# Designing a nanobody against a bacterial tyrosine phosphatase

This site asks a binder to cover exposed hydrophobic side chains while satisfying the polar groups beside them, on a surface made largely of loops. The target is a protein-tyrosine phosphatase from Gammaproteobacteria, possibly a single domain of it.

Target sequence: MPSGGHGGRVRNTVSRVFNHILVVCTGNICRSPMAEALLRARLGRRVRQVASAGTGALVGFPADPLAVEVAAEHGLDLSAHRARQVALPLLSSADLILTLDQSHSDWLNRHYPQLRGRVHKLLRWCGNADVQDPYQRPRAAFVQAFTDIEAGVEDWLQRL

Starting nanobody: QVQLQESGGGLVQAGGSLRLSCAASGRTFRINLSGWFRQAPGKEREFVAAISSIGGLTNYADSVKGRFTISRDNAKNTVYLQMNSLKPEDTAVYYCAAHVLLRSGVFELYWGQGTQVTVSS

Computed backbone of the complex, before any changes:
């Protein structure tokens, strides 16, 4: 909260909407690590925890080198990221679950229908579009994915 | 389906070198990403190195940068870990992993059974 200090602002309703955000993609090495890092950086103390996981995670692998490179160009450090599998304890602790594409939302709604009200696409406010999977594609695909992620994050910031 | 077999482990003195191999066999269609992990007694398994099939891009844990080199031989479906300047702290069971595109069009992650590396002081 570097700038704060204005009296009369109602912080309770904004700062207490979401404590834990979970970002979900497939492998948890390309899209969701970039989105996690960006959300954490932009929300700061407005959220307790931001994490990410995959529906079919490459458990233990670091973020894709191209994801690391593109994120670093935007001041985000993915070097400590290790992929993890979506599991009920992680999902249950999240107030908001953000998915990178419709297949992730469909997967979650099928396996965990009790969480349906918490699951929304990252690009919900950008025509409910998908962030395309850059895995095994050239650097330009990672740049495009990051650009889409950034747009989705900015829209969510206005609503959190 | 796909089987990964590590080899090249053993006992070596500090400062020495070893080369680990991970051979993939079975009905592989394409290996997209290969990696090495290790687990020391009483510790969690940790990432060591990875190599992508596209562009040969590599990634290393900070603890091994400059000492270990991952490489691959596509003709042999084999991934290597060259370990130089070994330290007692490198003592662990080393596991290889591969993210494989199967003939069915499905991606799967496979793990080897591990090979012991012991570095004596």
């Amino acid at each position: 909260m570097p700038s704060g200090g204005h009296g009369g602002r109602v912080r309770n309703t904004v700062s207490r909407v979401f404590n834990h955000i979970l970002v979900v993609c497939t492998g948890n090495i390309c899209r969701s690590p970039m989105a996690e890092a960006l959300l954490r950086a932009r929300l700061g103390r407005r959220v307790r925890q931001v994490a990410s996981a995959g529906t079919g995670a490459l458990v233990g692998f670091p973020a894709d080198p191209l994801a690391v490179e593109v994120a670093a160009e935007h001041g985000l450090d993915l070097s400590a990221h290790r992929a993890r599998q979506v599991a009920l304890p992680l999902l249950s602790s999240a107030d908001l679950i953000l998915t990178l594409d419709q297949s992730h939302s469909d997967w979650l709604n099928r396996h965990y229908p009790q969480l349906r009200g918490r699951v929304h696409k990252l690009l919900r406010w950008c025509g409910n579009a998908d962030v395309q999977d850059p895995y095994q594609r050239p650097r330009a695909a990672f740049v495009q994915a990051f650009t889409d992620i950034e747009a989705g994050v900015e829209d969510w910031l206005q609503r959190l | 389906q796909v089987q990964l077999q590590e080899s090249g482990g053993g006992l070596v003195q500090a400062g020495g070198s070893l080369r680990l191999s991970c051979a993939a066999s079975g009905r592989t269609f394409r290996i997209n990403l290969s990696g090495w992990f290790r687990q020391a007694p009483g510790k969690e398994r940790e990432f060591v190195a990875a190599i992508s099939s596209i562009g040969g891009l590599t990634n290393y844990a900070d603890s091994v940068k400059g000492r270990f080199t991952i490489s691959r031989d596509n003709a042999k479906n084999t991934v290597y870990l060259q370990m130089n300047s070994l330290k007692p702290e490198d003592t662990a069971v080393y596991y290889c992993a591969a993210h494989v595109l199967l003939r069915s069009g499905v991606f799967e992650l496979y793990w080897g059974q591990g090979t012991q590396v012991t570095v004596s002081s």

Numbering is sequential along each chain, not by an antibody scheme. All structures and binding outcomes here are computed, not measured. Substitutions are always in the binder, and each variant is compared with the template, the best design so far.

## 1. p.Leu57His/p.Leu109Phe

Binder Leu57 (CDR2) rests against the target's helical Pro65 and Leu66, and Leu109 (CDR3) against target Leu58. The predicted verdict is strongly detrimental. His57 keeps only Pro65, and Phe109 trades Leu58 for target Phe61. Losing either leucine pairing could explain the drop.

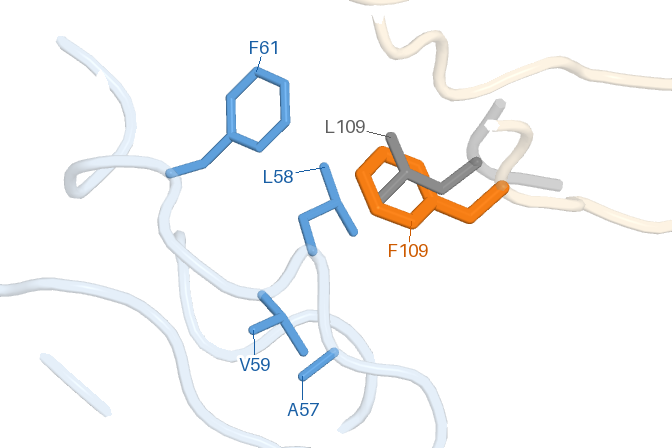
p.Leu109Phe near target Leu58 and Phe61, with the old side chain gray, the new one orange and target residues blue. These views use one predicted model apiece and draw its polar contacts as dashes; the text counts only contacts that most of the models share.

## 2. p.Asn32Pro/p.Ser34Leu/p.Leu109Pro

In CDR1, Asn32 makes a backbone hydrogen bond to target Gln136 and Ser34 grazes target Phe61; Leu109 meets target Leu58. With these substitutions, predicted binding is much weaker. No reliable pose emerges. Proline restricts the backbone and lacks an amide hydrogen, so either loop may be distorted.

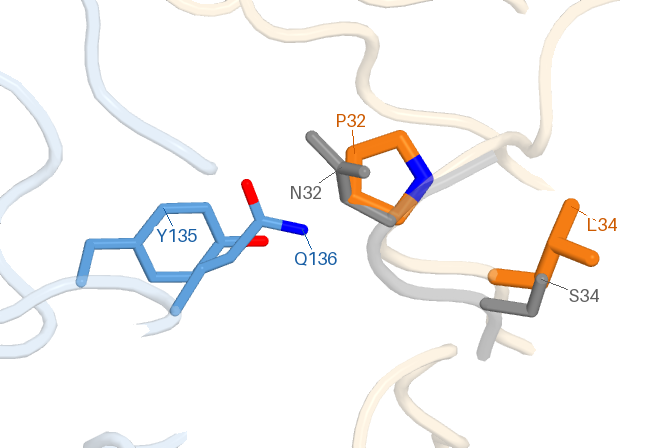
p.Asn32Pro/p.Ser34Leu beside target Tyr135 and Gln136.

## 3. p.Ile54Phe/p.Leu109Phe

Two aliphatic residues become aromatic: Ile54 (CDR2), against target Gln136, and Leu109, against target Leu58. Predicted binding worsens sharply. The complex cannot be placed with confidence, so crowding by the rings is only a guess.

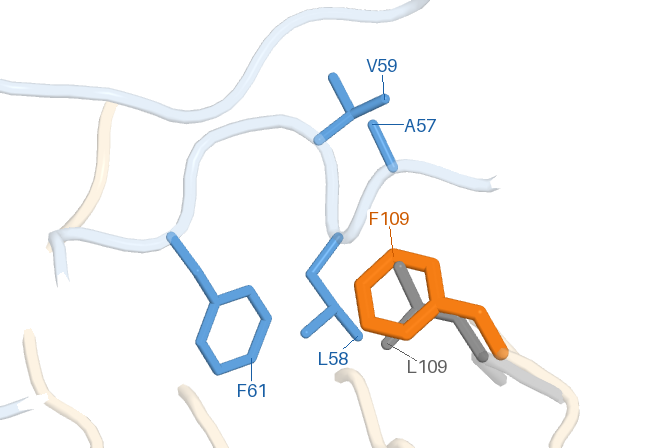
p.Leu109Phe beside target Leu58, Val59 and Phe61.

## 4. p.Leu57Ile/p.Leu109Trp

The leucines covering target Pro65 and Leu66 (position 57) and Leu58 (position 109) change again. The variant is predicted to be highly detrimental. Its pose is uncertain; tryptophan's bulk is a plausible cause, though isoleucine's branching may also matter.

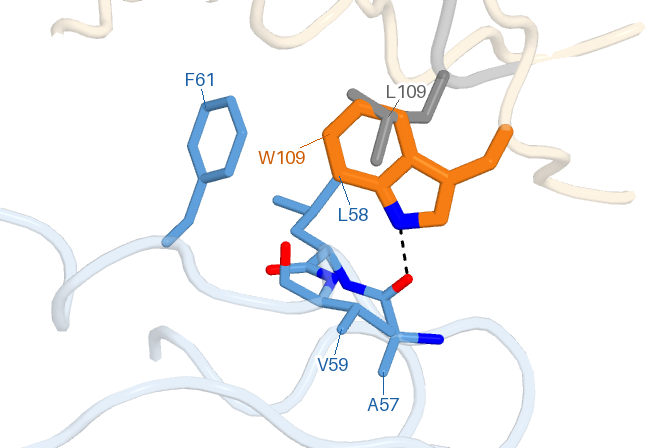
p.Leu109Trp beside target Leu58, Val59 and Phe61.

## 5. p.Leu57Phe/p.Leu109Phe

The same leucines, facing target Pro65, Leu66 and Leu58, both become phenylalanine. Modelled binding falls far below the template's, again without a dependable pose. Hydrophobicity alone seems insufficient, and shape probably matters.

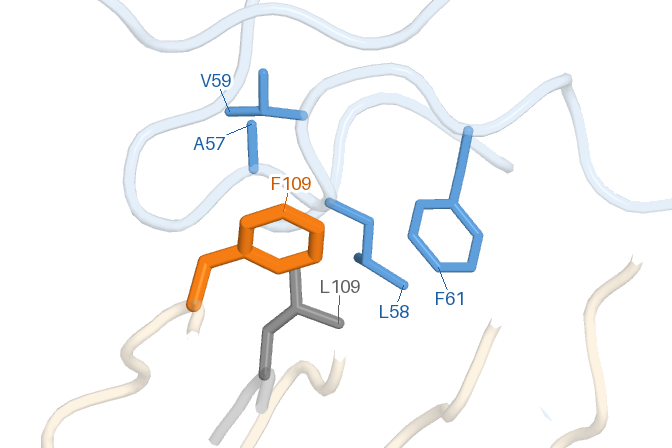
p.Leu109Phe with target Ala57, Leu58, Val59 and Phe61.

## 6. p.Leu33Phe/p.Ser34Ala

Leu33 (CDR1) lies against target Phe61, which Ser34 only brushes. Predicted binding worsens. Phe33 reaches widely, to target Ile29, Leu58, Phe61, Ala63, Asp64, Pro65 and Tyr135, while Ala34 stays marginal. However, binder Asn32 loses its hydrogen bond to Gln136 and binder Ala50 leaves Phe61. The ring may gain its contacts by displacing its neighbours.

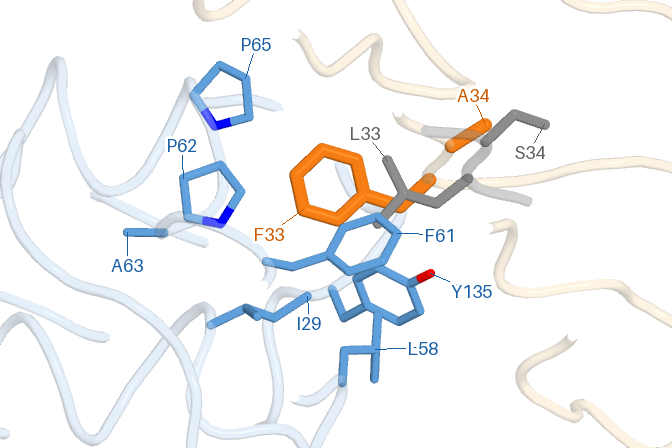
p.Leu33Phe/p.Ser34Ala among target Ile29, Leu58, Phe61 and Tyr135.

## 7. p.Leu33His/p.Ile54Thr

Polar residues replace Leu33, on target Phe61, and Ile54, on target Gln136. The computed verdict is severely detrimental. His33 contacts target Ile29, Leu58, Phe61 and Tyr135, with a backbone hydrogen bond to Tyr135. But Thr54 disengages and binder Asn32 loses its bond to Gln136, so a weaker hold on that glutamine may outweigh the gains.

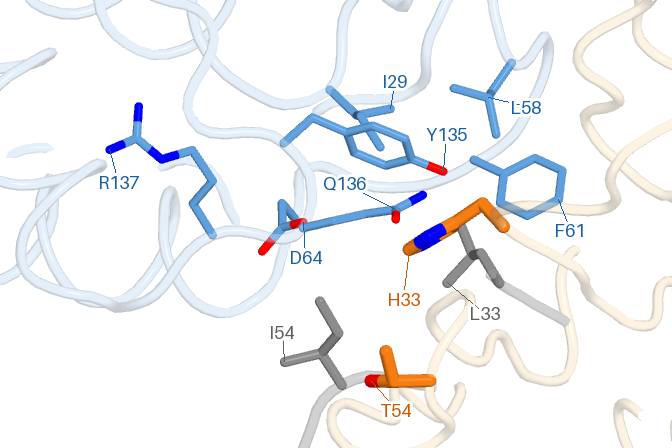
p.Leu33His/p.Ile54Thr near target Phe61, Tyr135 and Gln136.

## 8. p.Ile54Val/p.Arg103Ala/p.Phe107Tyr

Ile54 touches target Gln136; in CDR3, Phe107 touches target Tyr135 and Arg103 has no stable partner. With these in place, predicted binding is stronger, and the variant becomes the template. Val54 and Tyr107 keep the same partners and Ala103 remains unengaged, so the contacts do not explain the gain.

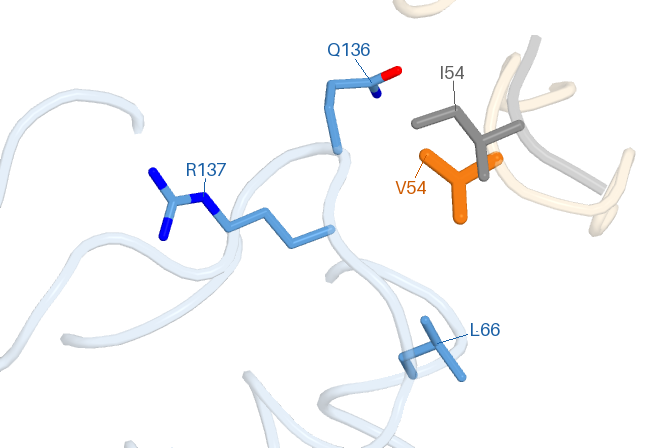
p.Ile54Val beside target Leu66, Gln136 and Arg137.

## 9. p.Leu33Glu/p.Leu57Ile/p.Tyr107Ser

Leu33 meets target Phe61, Leu57 target Pro65 and Leu66, and Tyr107 target Tyr135. Predicted binding worsens greatly. Glu33 hydrogen-bonds to Tyr135, but binder His99 stops doing so, Ser107 detaches and Ile57 loses Leu66. A carboxylate against target Leu58 and Phe61 is probably also costly to desolvate.

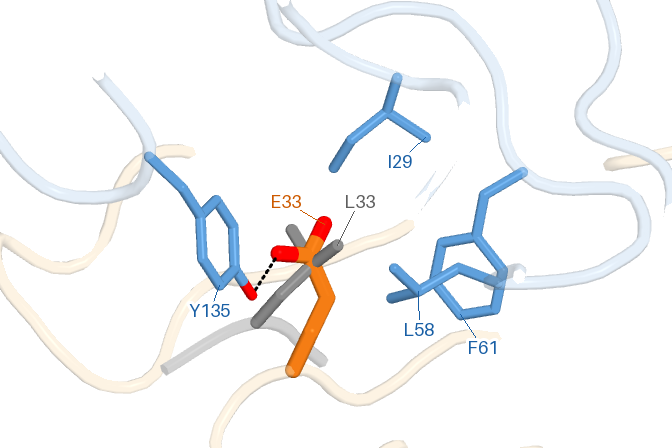
p.Leu33Glu among target Ile29, Leu58, Phe61 and Tyr135.

## 10. p.Asn32Phe/p.Leu33Thr/p.Val106Pro

Asn32 contacts target Tyr135 and Gln136, Leu33 contacts target Phe61, and Val106 (CDR3) has no lasting partner. The predicted effect is strongly detrimental. Thr33 adds target Leu58 and a hydrogen bond to Tyr135, while Phe32 touches only Gln136, without the backbone bond. The bulky ring or a proline-constrained CDR3 could be responsible.

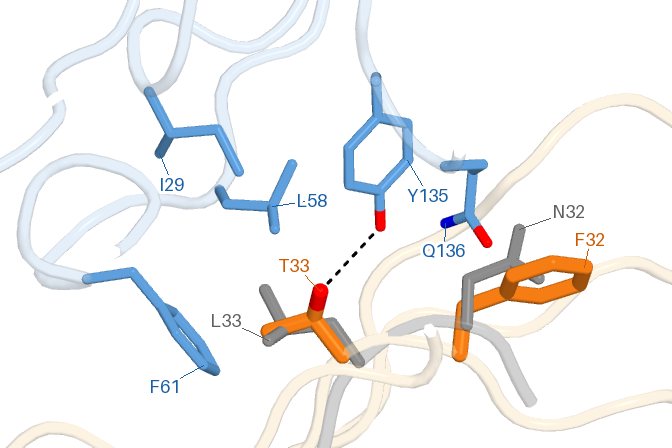
p.Asn32Phe/p.Leu33Thr near target Phe61, Tyr135 and Gln136.

## 11. p.Asn32Gly/p.Leu33Thr

Asn32, on target Tyr135 and Gln136, now becomes glycine, and Leu33, on target Phe61, again becomes threonine. Modelled binding is stronger, and both substitutions enter the template. Gly32 makes little contact, but Thr33 touches target Leu58 and Phe61 and forms a backbone hydrogen bond to Tyr135. Binder Tyr107 gains a hydrogen bond to Gln136, and Leu109 regains Leu58. Smaller residues may let CDR1 settle closer, although threonine evidently depends on its context.

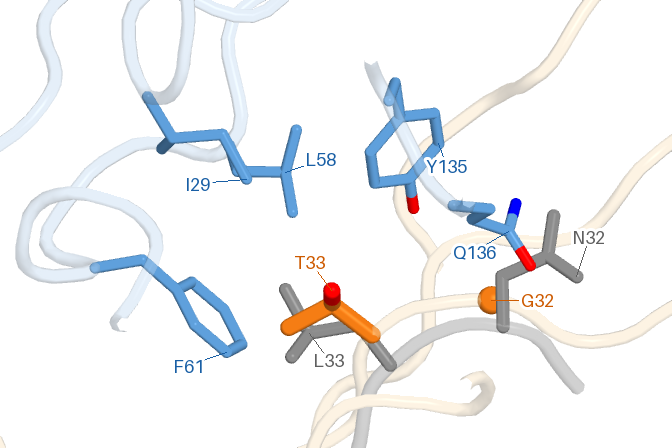
p.Asn32Gly/p.Leu33Thr near target Leu58, Phe61, Tyr135 and Gln136.

## 12. p.Ile31Glu/p.Leu109Phe

Ile31 (CDR1) skims target Gln136, and Leu109 sits on target Leu58. Predicted binding worsens markedly. Glu31 finds no partner, while Phe109 keeps Leu58 and adds target Phe61. These contacts leave the loss unexplained, though Phe109 recurs in poorly ranked variants.

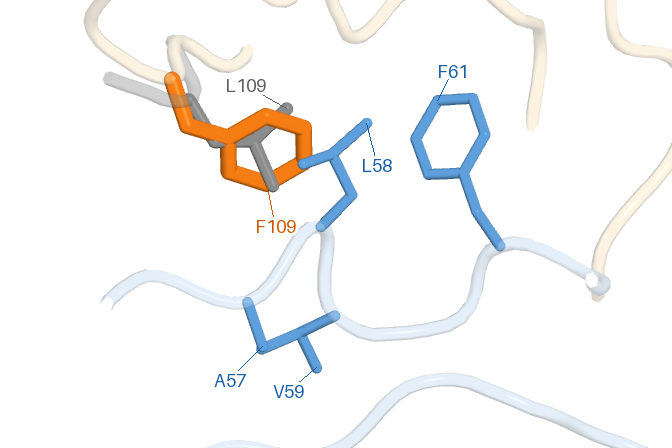
p.Leu109Phe near target Leu58, Val59 and Phe61.

## 13. p.Arg30Ser/p.Leu109Lys

Arg30 (CDR1) lightly touches target Gln136, and Leu109 covers target Leu58. The computed verdict is highly detrimental. No trustworthy pose results, but lysine's charge would be expected to suit this nonpolar patch poorly.

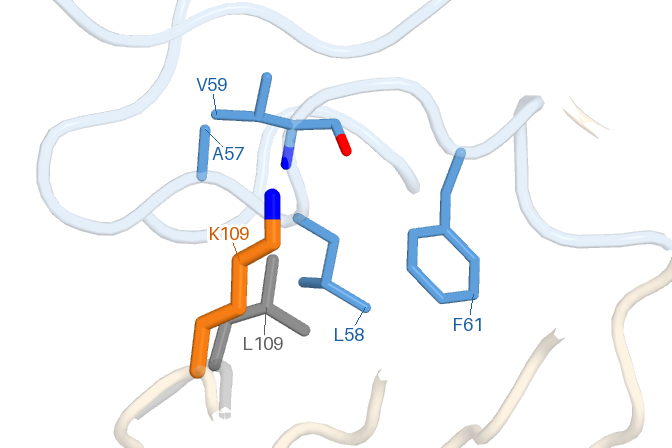
p.Leu109Lys laid onto the earlier design's pose, near target Leu58, Val59 and Phe61.

## 14. p.Ser34Trp/p.Tyr107Ala

Ser34 grazes target Phe61; Tyr107 lies against target Tyr135 and hydrogen-bonds to Gln136. With both replaced, predicted binding is far weaker. Ala107 loses both partners, and Trp34 adds no real contact despite its size. Removing the ring from Tyr135 is a likely cost, as with Ser107.

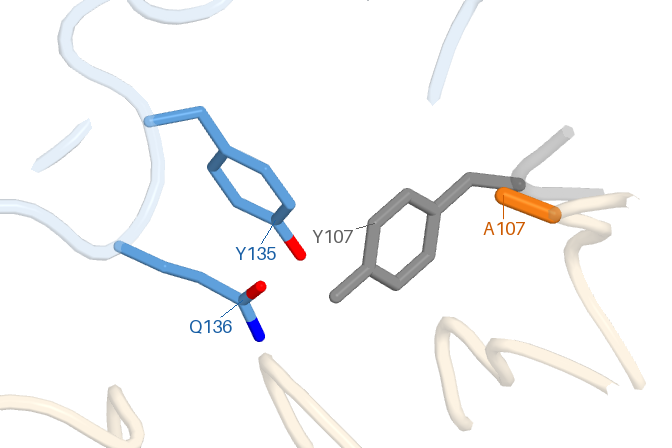
p.Tyr107Ala beside target Tyr135 and Gln136.

## 15. p.Ser52Arg/p.Val100Ala

Neither Ser52 (CDR2) nor Val100 (CDR3) has a consistent target contact. Predicted binding improves, and this variant becomes the template. Arg52 forms a salt bridge with target Asp64, hydrogen-bonds to the backbone of target Arg137, and lies along Leu66, Gln136 and Phe142. Binder Thr33 and Ser53 gain hydrogen bonds to Gln136, while Tyr107 loses its own. Ala100 remains unengaged, so arginine's reach and charge are the likelier cause, though untested alone.

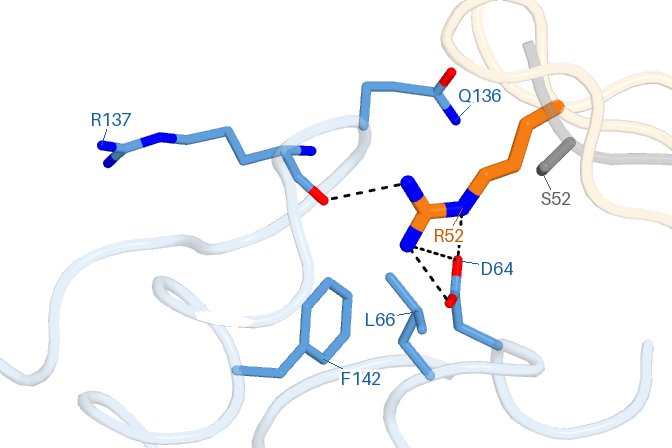
p.Ser52Arg among target Asp64, Leu66, Gln136, Arg137 and Phe142.

## 16. p.Gly32Arg/p.Tyr107Leu

Gly32 just brushes target Tyr135 and Gln136, and Tyr107 rests against Tyr135. The predicted effect is detrimental. Arg32 contacts Tyr135 and makes a backbone hydrogen bond to Gln136, but Leu107 leaves Tyr135, only skimming target Thr26 and Gly56. Binder Arg52 also loses target Leu66 and Arg137. Leucine appears a poor stand-in for the ring.

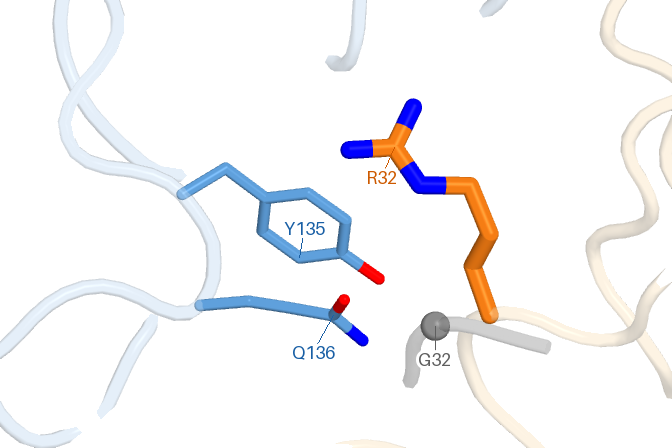
p.Gly32Arg beside target Tyr135 and Gln136.

## 17. p.Gly32Asp/p.Asn59Asp

Both residues are peripheral: Gly32 near target Tyr135 and Gln136, Asn59 (CDR2) near target Pro62, Ala63 and Pro65. Modelled binding is about the same, and the template stays. Asp32 contacts Tyr135 and makes a backbone hydrogen bond to Gln136, and Asp59 meets Pro65. Binder Thr33 loses its bond to Gln136 and its packing against Tyr135, so gains and losses may cancel.

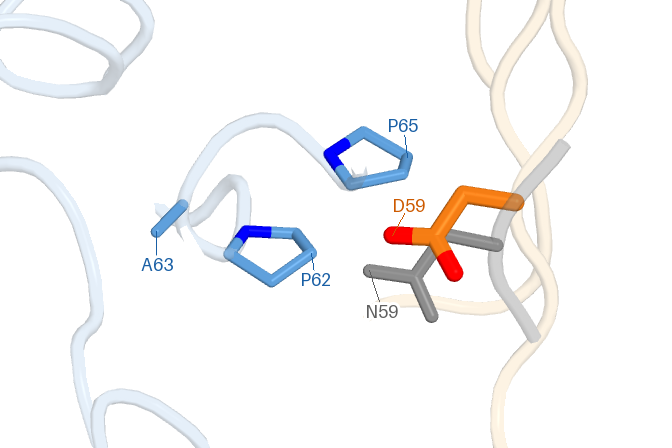
p.Asn59Asp beside target Pro62, Ala63 and Pro65.

## 18. p.Gly35Leu/p.Leu109Tyr

Gly35 (CDR1) sits at the edge of target Phe61, and Leu109 covers target Leu58 and Val59. Predicted binding worsens steeply, and the pose is unresolved. Either larger side chain could crowd this hydrophobic loop.

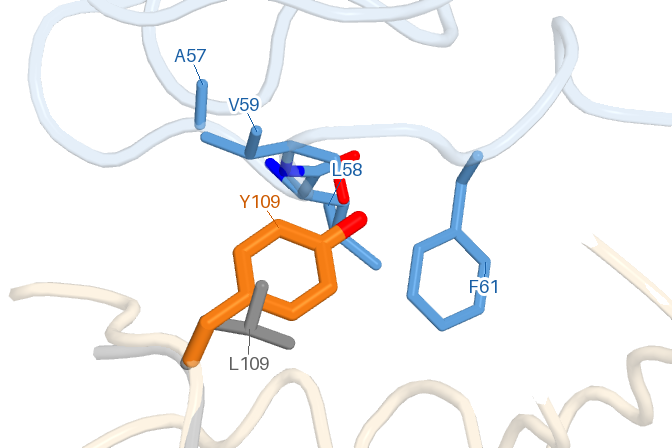
p.Leu109Tyr laid onto the earlier design's pose, near target Leu58, Val59 and Phe61.

## What this target wants

The best design is variant 15, carrying p.Asn32Gly/p.Leu33Thr/p.Ser52Arg/p.Ile54Val/p.Val100Ala/p.Arg103Ala/p.Phe107Tyr. It is predicted to bind far better than the start, with a confidently modelled interface.

Final nanobody: QVQLQESGGGLVQAGGSLRLSCAASGRTFRIGTSGWFRQAPGKEREFVAAIRSVGGLTNYADSVKGRFTISRDNAKNTVYLQMNSLKPEDTAVYYCAAHALLASGVYELYWGQGTQVTVSS

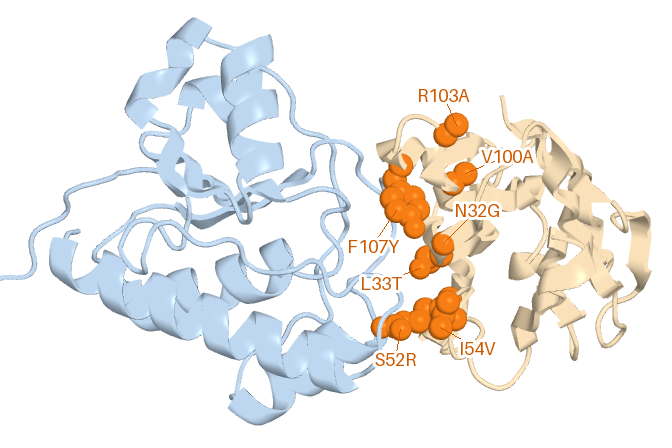
The final complex, target pale blue and binder pale orange, with side chains that differ from the start as orange spheres.

The predictions favor a close nonpolar fit around the target's Leu58 to Pro62 loop. Binder Thr33, Ala50, Ala97 and framework Phe37 surround Phe61, framework Phe47 meets Pro62, and Leu109 covers Leu58 and Val59. Nearby, binder Leu57 covers target Leu66.

At target Tyr135 and Gln136, they favor an aromatic ring at binder position 107, compact Thr33 and Val54, and hydrogen bonds from Thr33, Ser53, the Val54 backbone and His99. Arginine at 52 supplies the length and charge to pair with target Asp64. Position 32 accommodates glycine or, apparently, aspartate.

The predictions disfavor replacing Leu57 or Leu109, removing the ring at 107, placing a ring or a carboxylate at 33, adding bulk at 34 or 35, and introducing proline into CDR1 or CDR3. Every substitution was tested alongside others, so these are patterns across variants, not isolated effects.